The starting design is a 125-residue nanobody that rests against a largely helical patch of its target, a PIN domain-containing protein from Burkholderiaceae. The structures and binding effects described here are a prediction model's presumably reasonable guesses, not measurements.

Target sequence: MKALPTISKPVVLPDASVWFSAYAFGWGYRAFSIPAEVLREQLGAADTTRSQLALAFELGRKRISLSIEKCSSADAGERIALRTLDV

Starting design: DVQLVESGGGLVQPGGSLRLSCAASGFTLSSYAMGWFRQAPGKEREFIGAILANESKAEYADSEQGRFTISRDNSKNTLYLQMNSLRPEDTAVYYCAKVEDDHAPPIRAEFYDYWGQGTLVTVSS

The predicted pose of the binder on its target:
């Protein structure tokens, strides 16, 4: 397996979605969002507060990297909404 | 079969330190994400922190960061929780826990599949 994309620090938005970007040589630079529901149900976040979503993101970085590795690039540089983190 | 056995709990004065151990059997501890939780009387289990599979890095709940350290000794198949600057509000039964084949240790206790029996820590003058 080639190296997984490098994931940025998360930004928790007022609507409790979590934004981040990722980069890998040859794969490129891409922007993503994770809904709070996905963080709660698939990464086990305790609630939708900023601190708990950020903690779940940090604990789940590897699963996030694996789930985005196969994503196609979005047209026009759109932020890709991750409806699942299935690998 | 999978077993987790916590030890090292006891009575300690405020400001003191304790190191808890979680001896694992039936699996290779370093291959799985492992979590530490605690449960004070009348409270739900509270996440303390977790250590990721095949890494030495751990992540902690905000309220416990800086006082507690999670580590493991792969040669002894044992997980540790070093607790410093203990306070009466740290009094609780402490548990270690394992997730079946998960790469991301969850914060919520209901996502963990295996639990130890717990070890009691009492912080009192």
């Amino acid at each position: 397996m080639k190296a997984l994309p490098t994931i940025s620090k998360p930004v928790v938005l007022p609507d409790a979605s979590v934004w981040f970007s990722a980069y890998a040589f040859g794969w490129g630079y891409r922007a993503f969002s994770i809904p709070a529901e996905v963080l709660r149900e698939q990464l086990g976040a305790a609630d939708t507060t900023r601190s708990q979503l950020a903690l779940a993101f940090e604990l789940g970085r590897k699963r996030i990297s694996l789930s985005i590795e196969k994503c196609s690039s979005a047209d026009a540089g759109e932020r890709i909404a991750l409806r699942t983190l299935d690998v | 079969d999978v077993q987790l056995v916590e030890s090292g709990g006891g009575l300690v004065q405020p400001g003191g330190s304790l190191r808890l151990s979680c001896a694992a059997s039936g699996f290779t501890l370093s291959s799985y994400a492992m979590g530490w939780f605690r449960q004070a009387p009348g409270k739900e289990r509270e996440f303390i922190g977790a250590i990721l599979a095949n890494e030495s890095k751990a992540e902690y709940a905000d309220s416990e960061q800086g006082r507690f350290t999670i580590s493991r000794d792969n040669s002894k198949n044992t997980l540790y929780l070093q607790m410093n600057s203990l306070r009466p509000e740290d009094t609780a039964v402490y548990y270690c826990a394992k997730v079946e084949d998960d790469h991301a240790p969850p914060i919520r206790a209901e996502f963990y599949d295996y639990w130890g029996q717990g070890t009691l820590v009492t912080v009192s003058s």

Numbering runs sequentially along each chain, with no antibody scheme. The binder's CDR3 makes most of the contacts: Ala104 meets target Arg63, Pro105 meets target Leu59, and Ile107 lies across target Leu55, Ala56 and Leu59. Binder Arg108 and Phe111 reach the target's loop around Gly44, while framework Phe47 and CDR2 Glu59 also lean on target Leu59.

Problem: What happens when Ala50, in the binder's CDR2, is changed to Ile?

Solution: Predicted affinity falls sharply. Ala50 only grazes target Leu59, and with Ile the binder has no reliable placement. There may be too little room for a larger side chain.

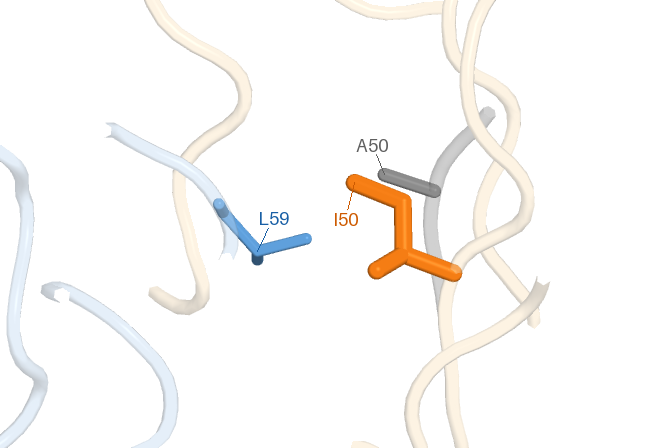
Ala50 to Ile beside target Leu59, with the old side chain gray, the new one orange and target residues blue. These views use one predicted model apiece and draw its polar contacts as dashes; the text counts only contacts that most of the models share.

Problem: How does the starting design respond to Glu59 to Tyr in CDR2, with Ala104 to Ser and Ile107 to Pro in CDR3?

Solution: The set is predicted to be neutral and is not kept. Tyr59 still touches target Glu58 and Leu59, without the like charge beside Glu58. Ser104 leaves target Arg63, and binder positions 107 and 108 lose their backbone hydrogen bonds to target Gly44. Gains and losses may cancel.

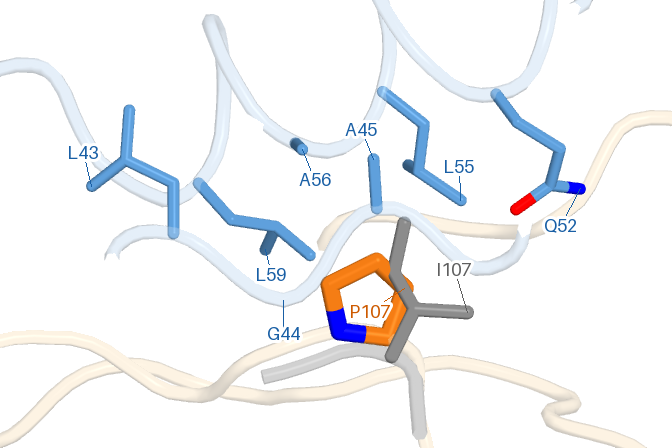
Ile107 to Pro, with target Gly44, Leu55, Ala56 and Leu59.

Problem: What does His103 to Leu do in CDR3?

Solution: It brings a predicted gain, making this the best design so far. His103 only brushes target Leu59 and Lys62, whereas Leu settles against target Lys62, Arg63, Leu66 and Val87. The two nonpolar residues and the carbon stems of the two basic ones probably form a hydrophobic pocket.

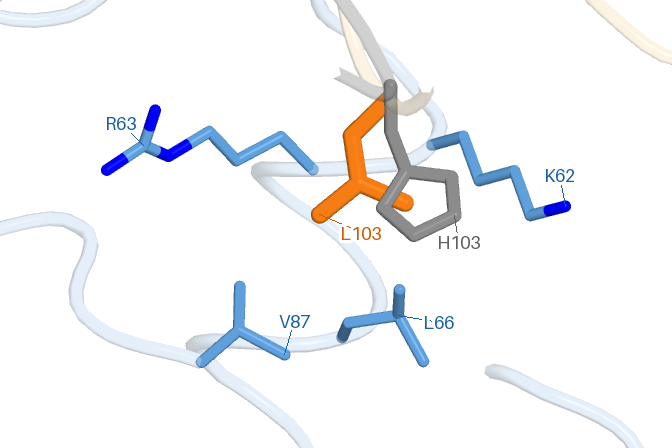
His103 to Leu among target Lys62, Arg63, Leu66 and Val87.

Problem: With Leu103 in place, what follows from Glu59 to Arg in CDR2 and Phe111 to Leu in CDR3?

Solution: The calculation strongly disfavors the pair and finds no convincing complex. Binder Glu59 had touched target Glu58 and Leu59, and Phe111 had covered target Gly44. A positive charge near Glu58 looks attractive on paper, but its effect cannot be separated from removal of the aromatic ring.

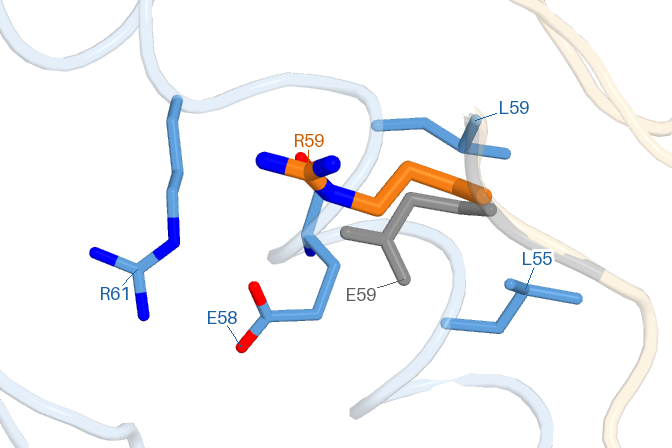
Glu59 to Arg, laid onto the earlier pose, near target Glu58, Leu59 and Arg61.

Problem: What about Glu59 to Val together with Arg108 to Lys in the binder?

Solution: This variant is expected to hurt binding. Val59 keeps the same neighbors, but Lys108 touches only target Ala46, giving up arginine's hydrogen bonds to the backbone of target Arg40, Gly44 and Ala45. That loss is a plausible cause, though neither change is tested alone.

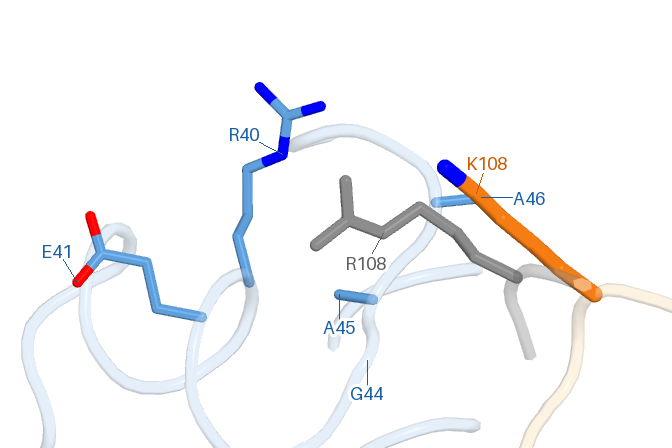
Arg108 to Lys beside target Arg40, Gly44, Ala45 and Ala46.

Problem: How does Asn54 to Asp in CDR2 fare?

Solution: Predicted affinity holds about level, and the change is left behind. Asn54 has no consistent partner, while Asp forms a salt bridge with target Lys62. The bridge may only repay the cost of drawing the charges away from water.

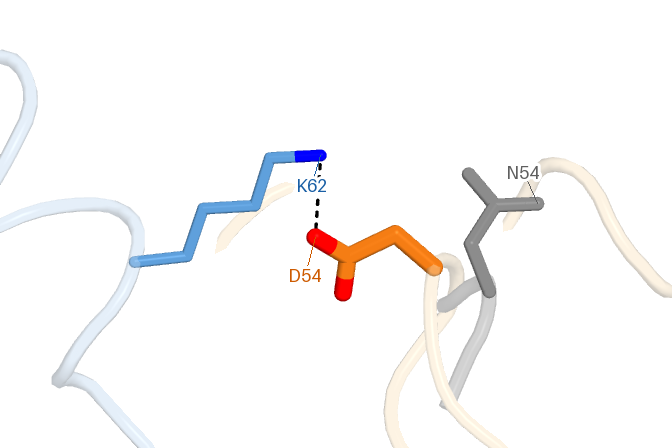
Asn54 to Asp, with target Lys62.

Problem: What comes of changing two CDR3 neighbors, Pro106 to Leu and Ile107 to Gln?

Solution: The pair is predicted to be beneficial, and both are carried forward. Pro106 hardly reaches target Leu43 and Gly44, whereas Leu106 rests on target Leu59. Gln107 hydrogen bonds to the backbone of target Gly44 and keeps Leu55, but leaves Ala56 and Leu59. Elsewhere, binder Asp62 now meets target Ser51, and binder Pro105 and Arg108 add contacts with target Gly44. The loop seems to reseat, so neither change can claim the credit alone.

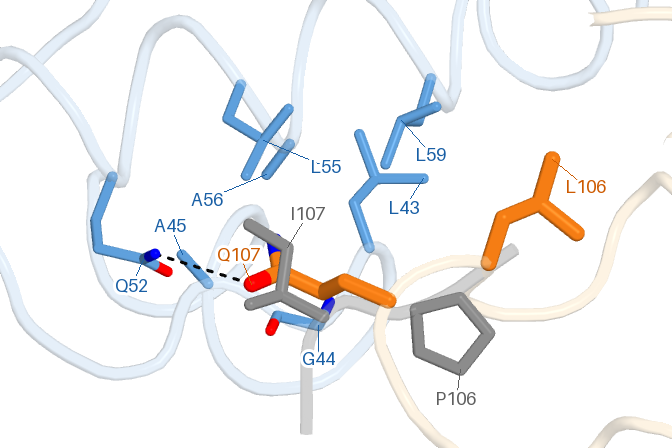
Pro106 to Leu and Ile107 to Gln, with target Leu43, Gly44, Leu55 and Leu59.

Problem: Suppose Leu52 goes to Thr in CDR2, and Gln107 to Asn in CDR3. What results?

Solution: The result is a large predicted loss, with no dependable pose. Binder Leu52 had lain against target Leu59, and Gln107 against target Gly44 and Leu55. Both replacements are shorter and may fail to reach those partners.

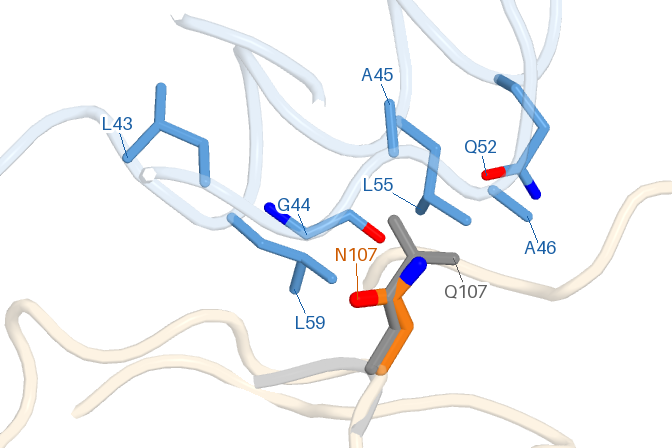
Gln107 to Asn, overlaid on the earlier pose, near target Gly44 and Leu55.

Problem: What is the effect of Arg108 to Thr in CDR3?

Solution: It is predicted to be highly deleterious. Arg108 hydrogen bonds to the backbone of target Gly44 and Ala45, and with Thr the docking becomes uncertain. As the Lys variant also suggests, this loop may prefer arginine's combination of reach and multiple hydrogen bond donors.

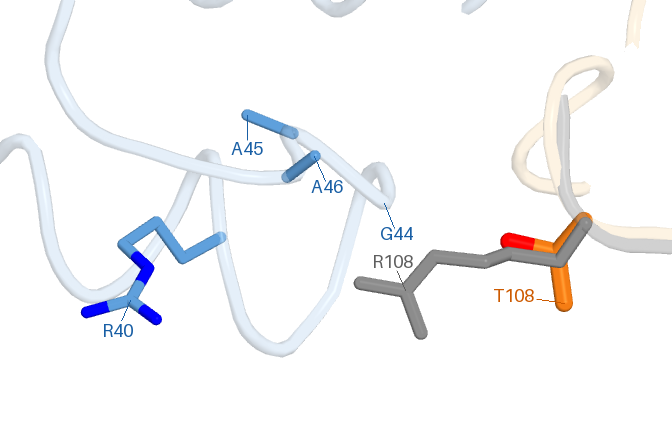
Arg108 to Thr, placed on the earlier pose, by target Gly44 and Ala45.

Problem: How does the binder take Leu103 to Asp?

Solution: Predicted affinity drops steeply. Leucine's contacts with target Lys62, Arg63, Leu66 and Val87 give way to an unsettled pose. Despite the basic neighbors, burying a short, charged side chain here is probably costly.

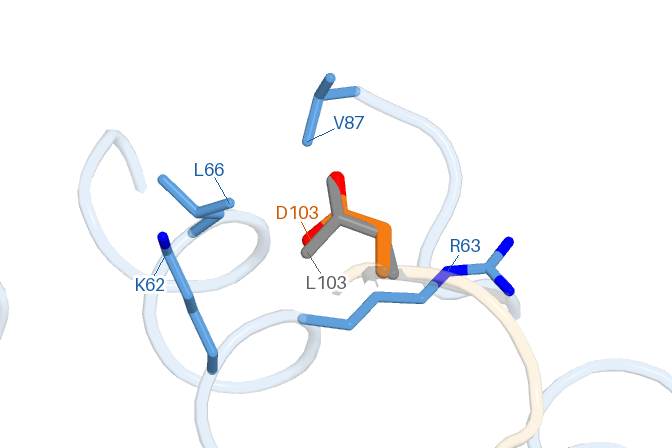
Leu103 to Asp, with target Lys62, Arg63, Leu66 and Val87.

Problem: And what of Pro105 to Gln in CDR3?

Solution: The change is heavily disfavored by the calculation. Pro105 sits against target Leu43 and Gly44, and the variant has no trustworthy arrangement on the target. The proline ring may both supply a compact nonpolar surface and hold CDR3 in shape.

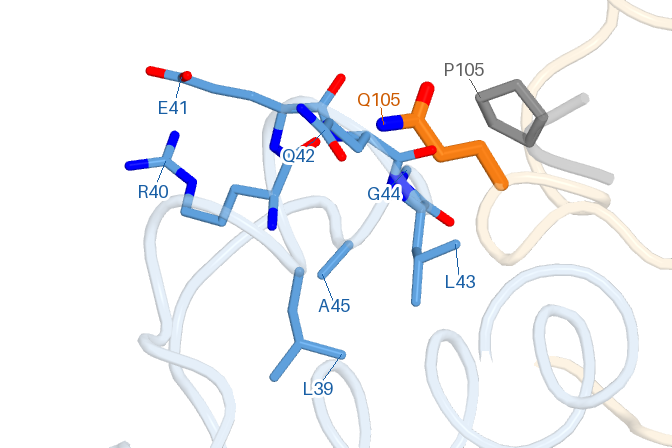
Pro105 to Gln, superposed on the earlier pose, near target Leu43 and Gly44.

Problem: Where does Gln107 to Val leave the binder?

Solution: Predicted affinity rises, giving a new best design so far. Val keeps contact with target Gly44 and Leu55 but lacks glutamine's hydrogen bond. Binder Arg108 also loses its bonds to target Gly44 and Ala45, while Leu103 gains a backbone hydrogen bond to target Arg63. A nonpolar fit at this spot apparently outweighs the lost bonds.

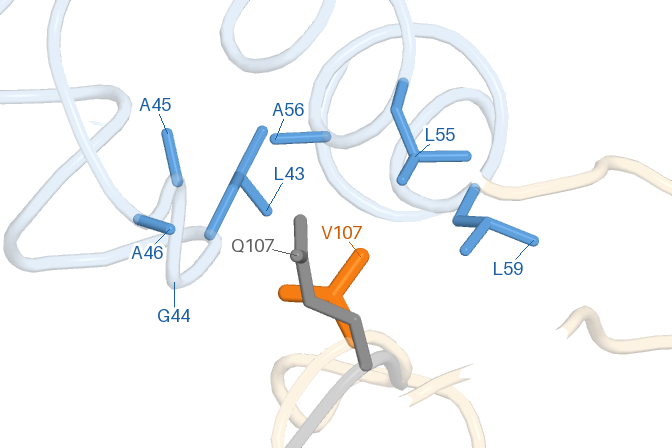
Gln107 to Val beside target Gly44 and Leu55.

Problem: What do Leu52 to Met in CDR2, and Asp102 to Glu and Val107 to Ile in CDR3, do together?

Solution: The calculation favors the combination, and all three are kept. Ile107, the starting residue at this position, adds target Ala56 to valine's contacts. Glu102 preserves the salt bridge that Asp made with target Lys62, and Met52, like the Leu it replaces, only skims target Leu59. The extra packing could explain the gain, but no variant isolates it.

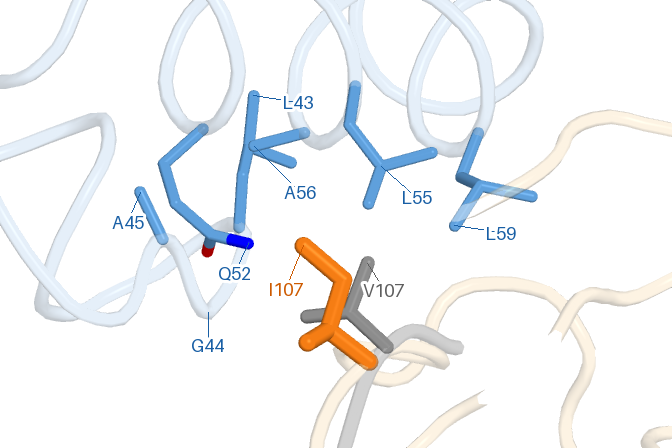
Val107 to Ile, with target Gly44, Leu55 and Ala56.

Problem: On this design, what does Leu103 to Arg do?

Solution: It gives a predicted loss. Arg103 retains target Arg63 but lets go of Lys62, Leu66 and Val87, and the backbone hydrogen bond disappears. A positive charge probably suits neither the nonpolar pocket nor its basic rim.

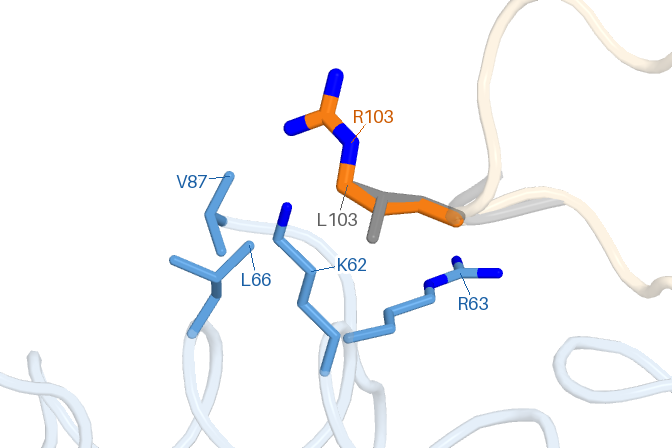
Leu103 to Arg among target Lys62, Arg63, Leu66 and Val87.

Problem: How does Leu103 to Tyr compare with the best design so far?

Solution: Predicted affinity falls. Tyr keeps the contacts with target Lys62, Arg63 and Leu66, including the backbone hydrogen bond, but misses Val87. A flat ring with a polar tip seems to fit less well than branched leucine.

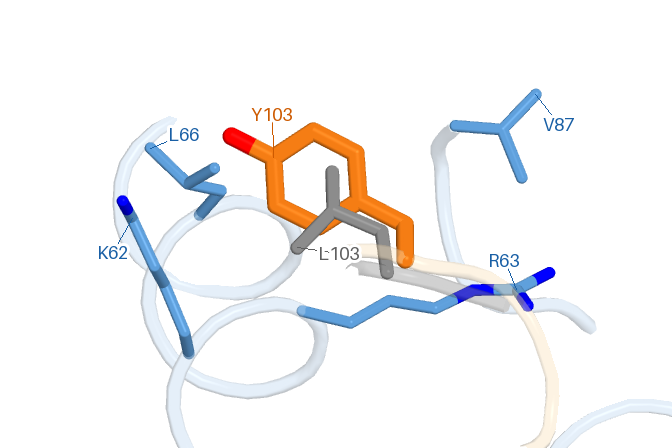
Leu103 to Tyr, shown with target Lys62, Arg63, Leu66 and Val87.

Problem: What happens with Ala50 to Tyr in CDR2 plus Pro105 to Gln in CDR3?

Solution: The pair is expected to hurt binding badly, and no credible pose remains. Binder Ala50 had lightly touched target Leu59, and Pro105 had rested on target Leu43. Either change could be responsible, since enlarging position 50 and replacing this proline each gave a large predicted loss before.

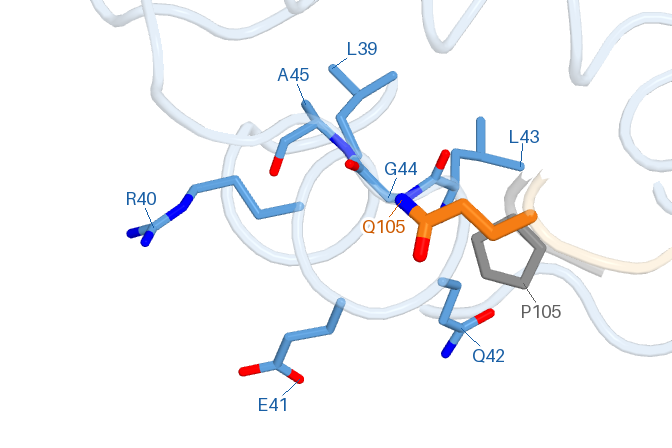
Pro105 to Gln, set onto the earlier pose, by target Leu43 and Gly44.

The best design overall differs from the start by Leu52 to Met, Asp102 to Glu, His103 to Leu and Pro106 to Leu. It shows a large predicted gain over the start, and its interface is modelled with confidence.

Final design: DVQLVESGGGLVQPGGSLRLSCAASGFTLSSYAMGWFRQAPGKEREFIGAIMANESKAEYADSEQGRFTISRDNSKNTLYLQMNSLRPEDTAVYYCAKVEDELAPLIRAEFYDYWGQGTLVTVSS

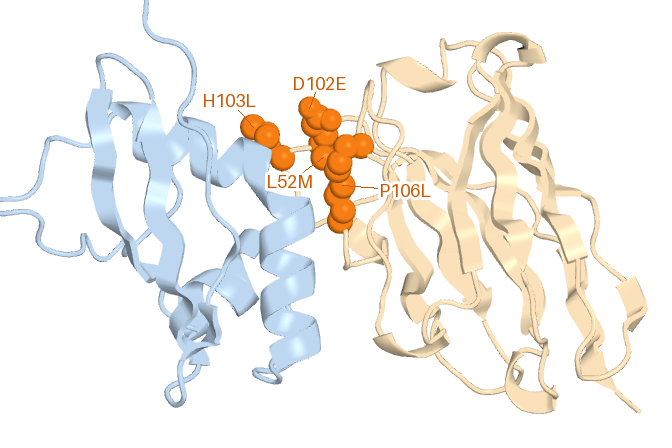
The final complex, with the target pale blue, the binder pale orange and side chains that differ from the start as orange spheres.

Against this target, the predictions favor a largely nonpolar CDR3 surface. Binder Leu103 fills the site formed by target Lys62, Arg63, Leu66 and Val87, and Pro105 sits on target Leu43. Binder Leu106 and a branched nonpolar residue at 107, alongside framework Phe47, cover target Leu55, Ala56 and Leu59. At the edges, the predictions favor keeping binder Arg108 by target Gly44. An acidic residue at binder position 102 pairs with target Lys62, though a further salt bridge from position 54 brings no predicted benefit.

The predictions argue against bulk at binder position 50, charged or aromatic residues at 103, Gln in place of Pro105, and shorter replacements for Arg108. On the whole, they reward a close nonpolar fit more consistently than added polar contacts.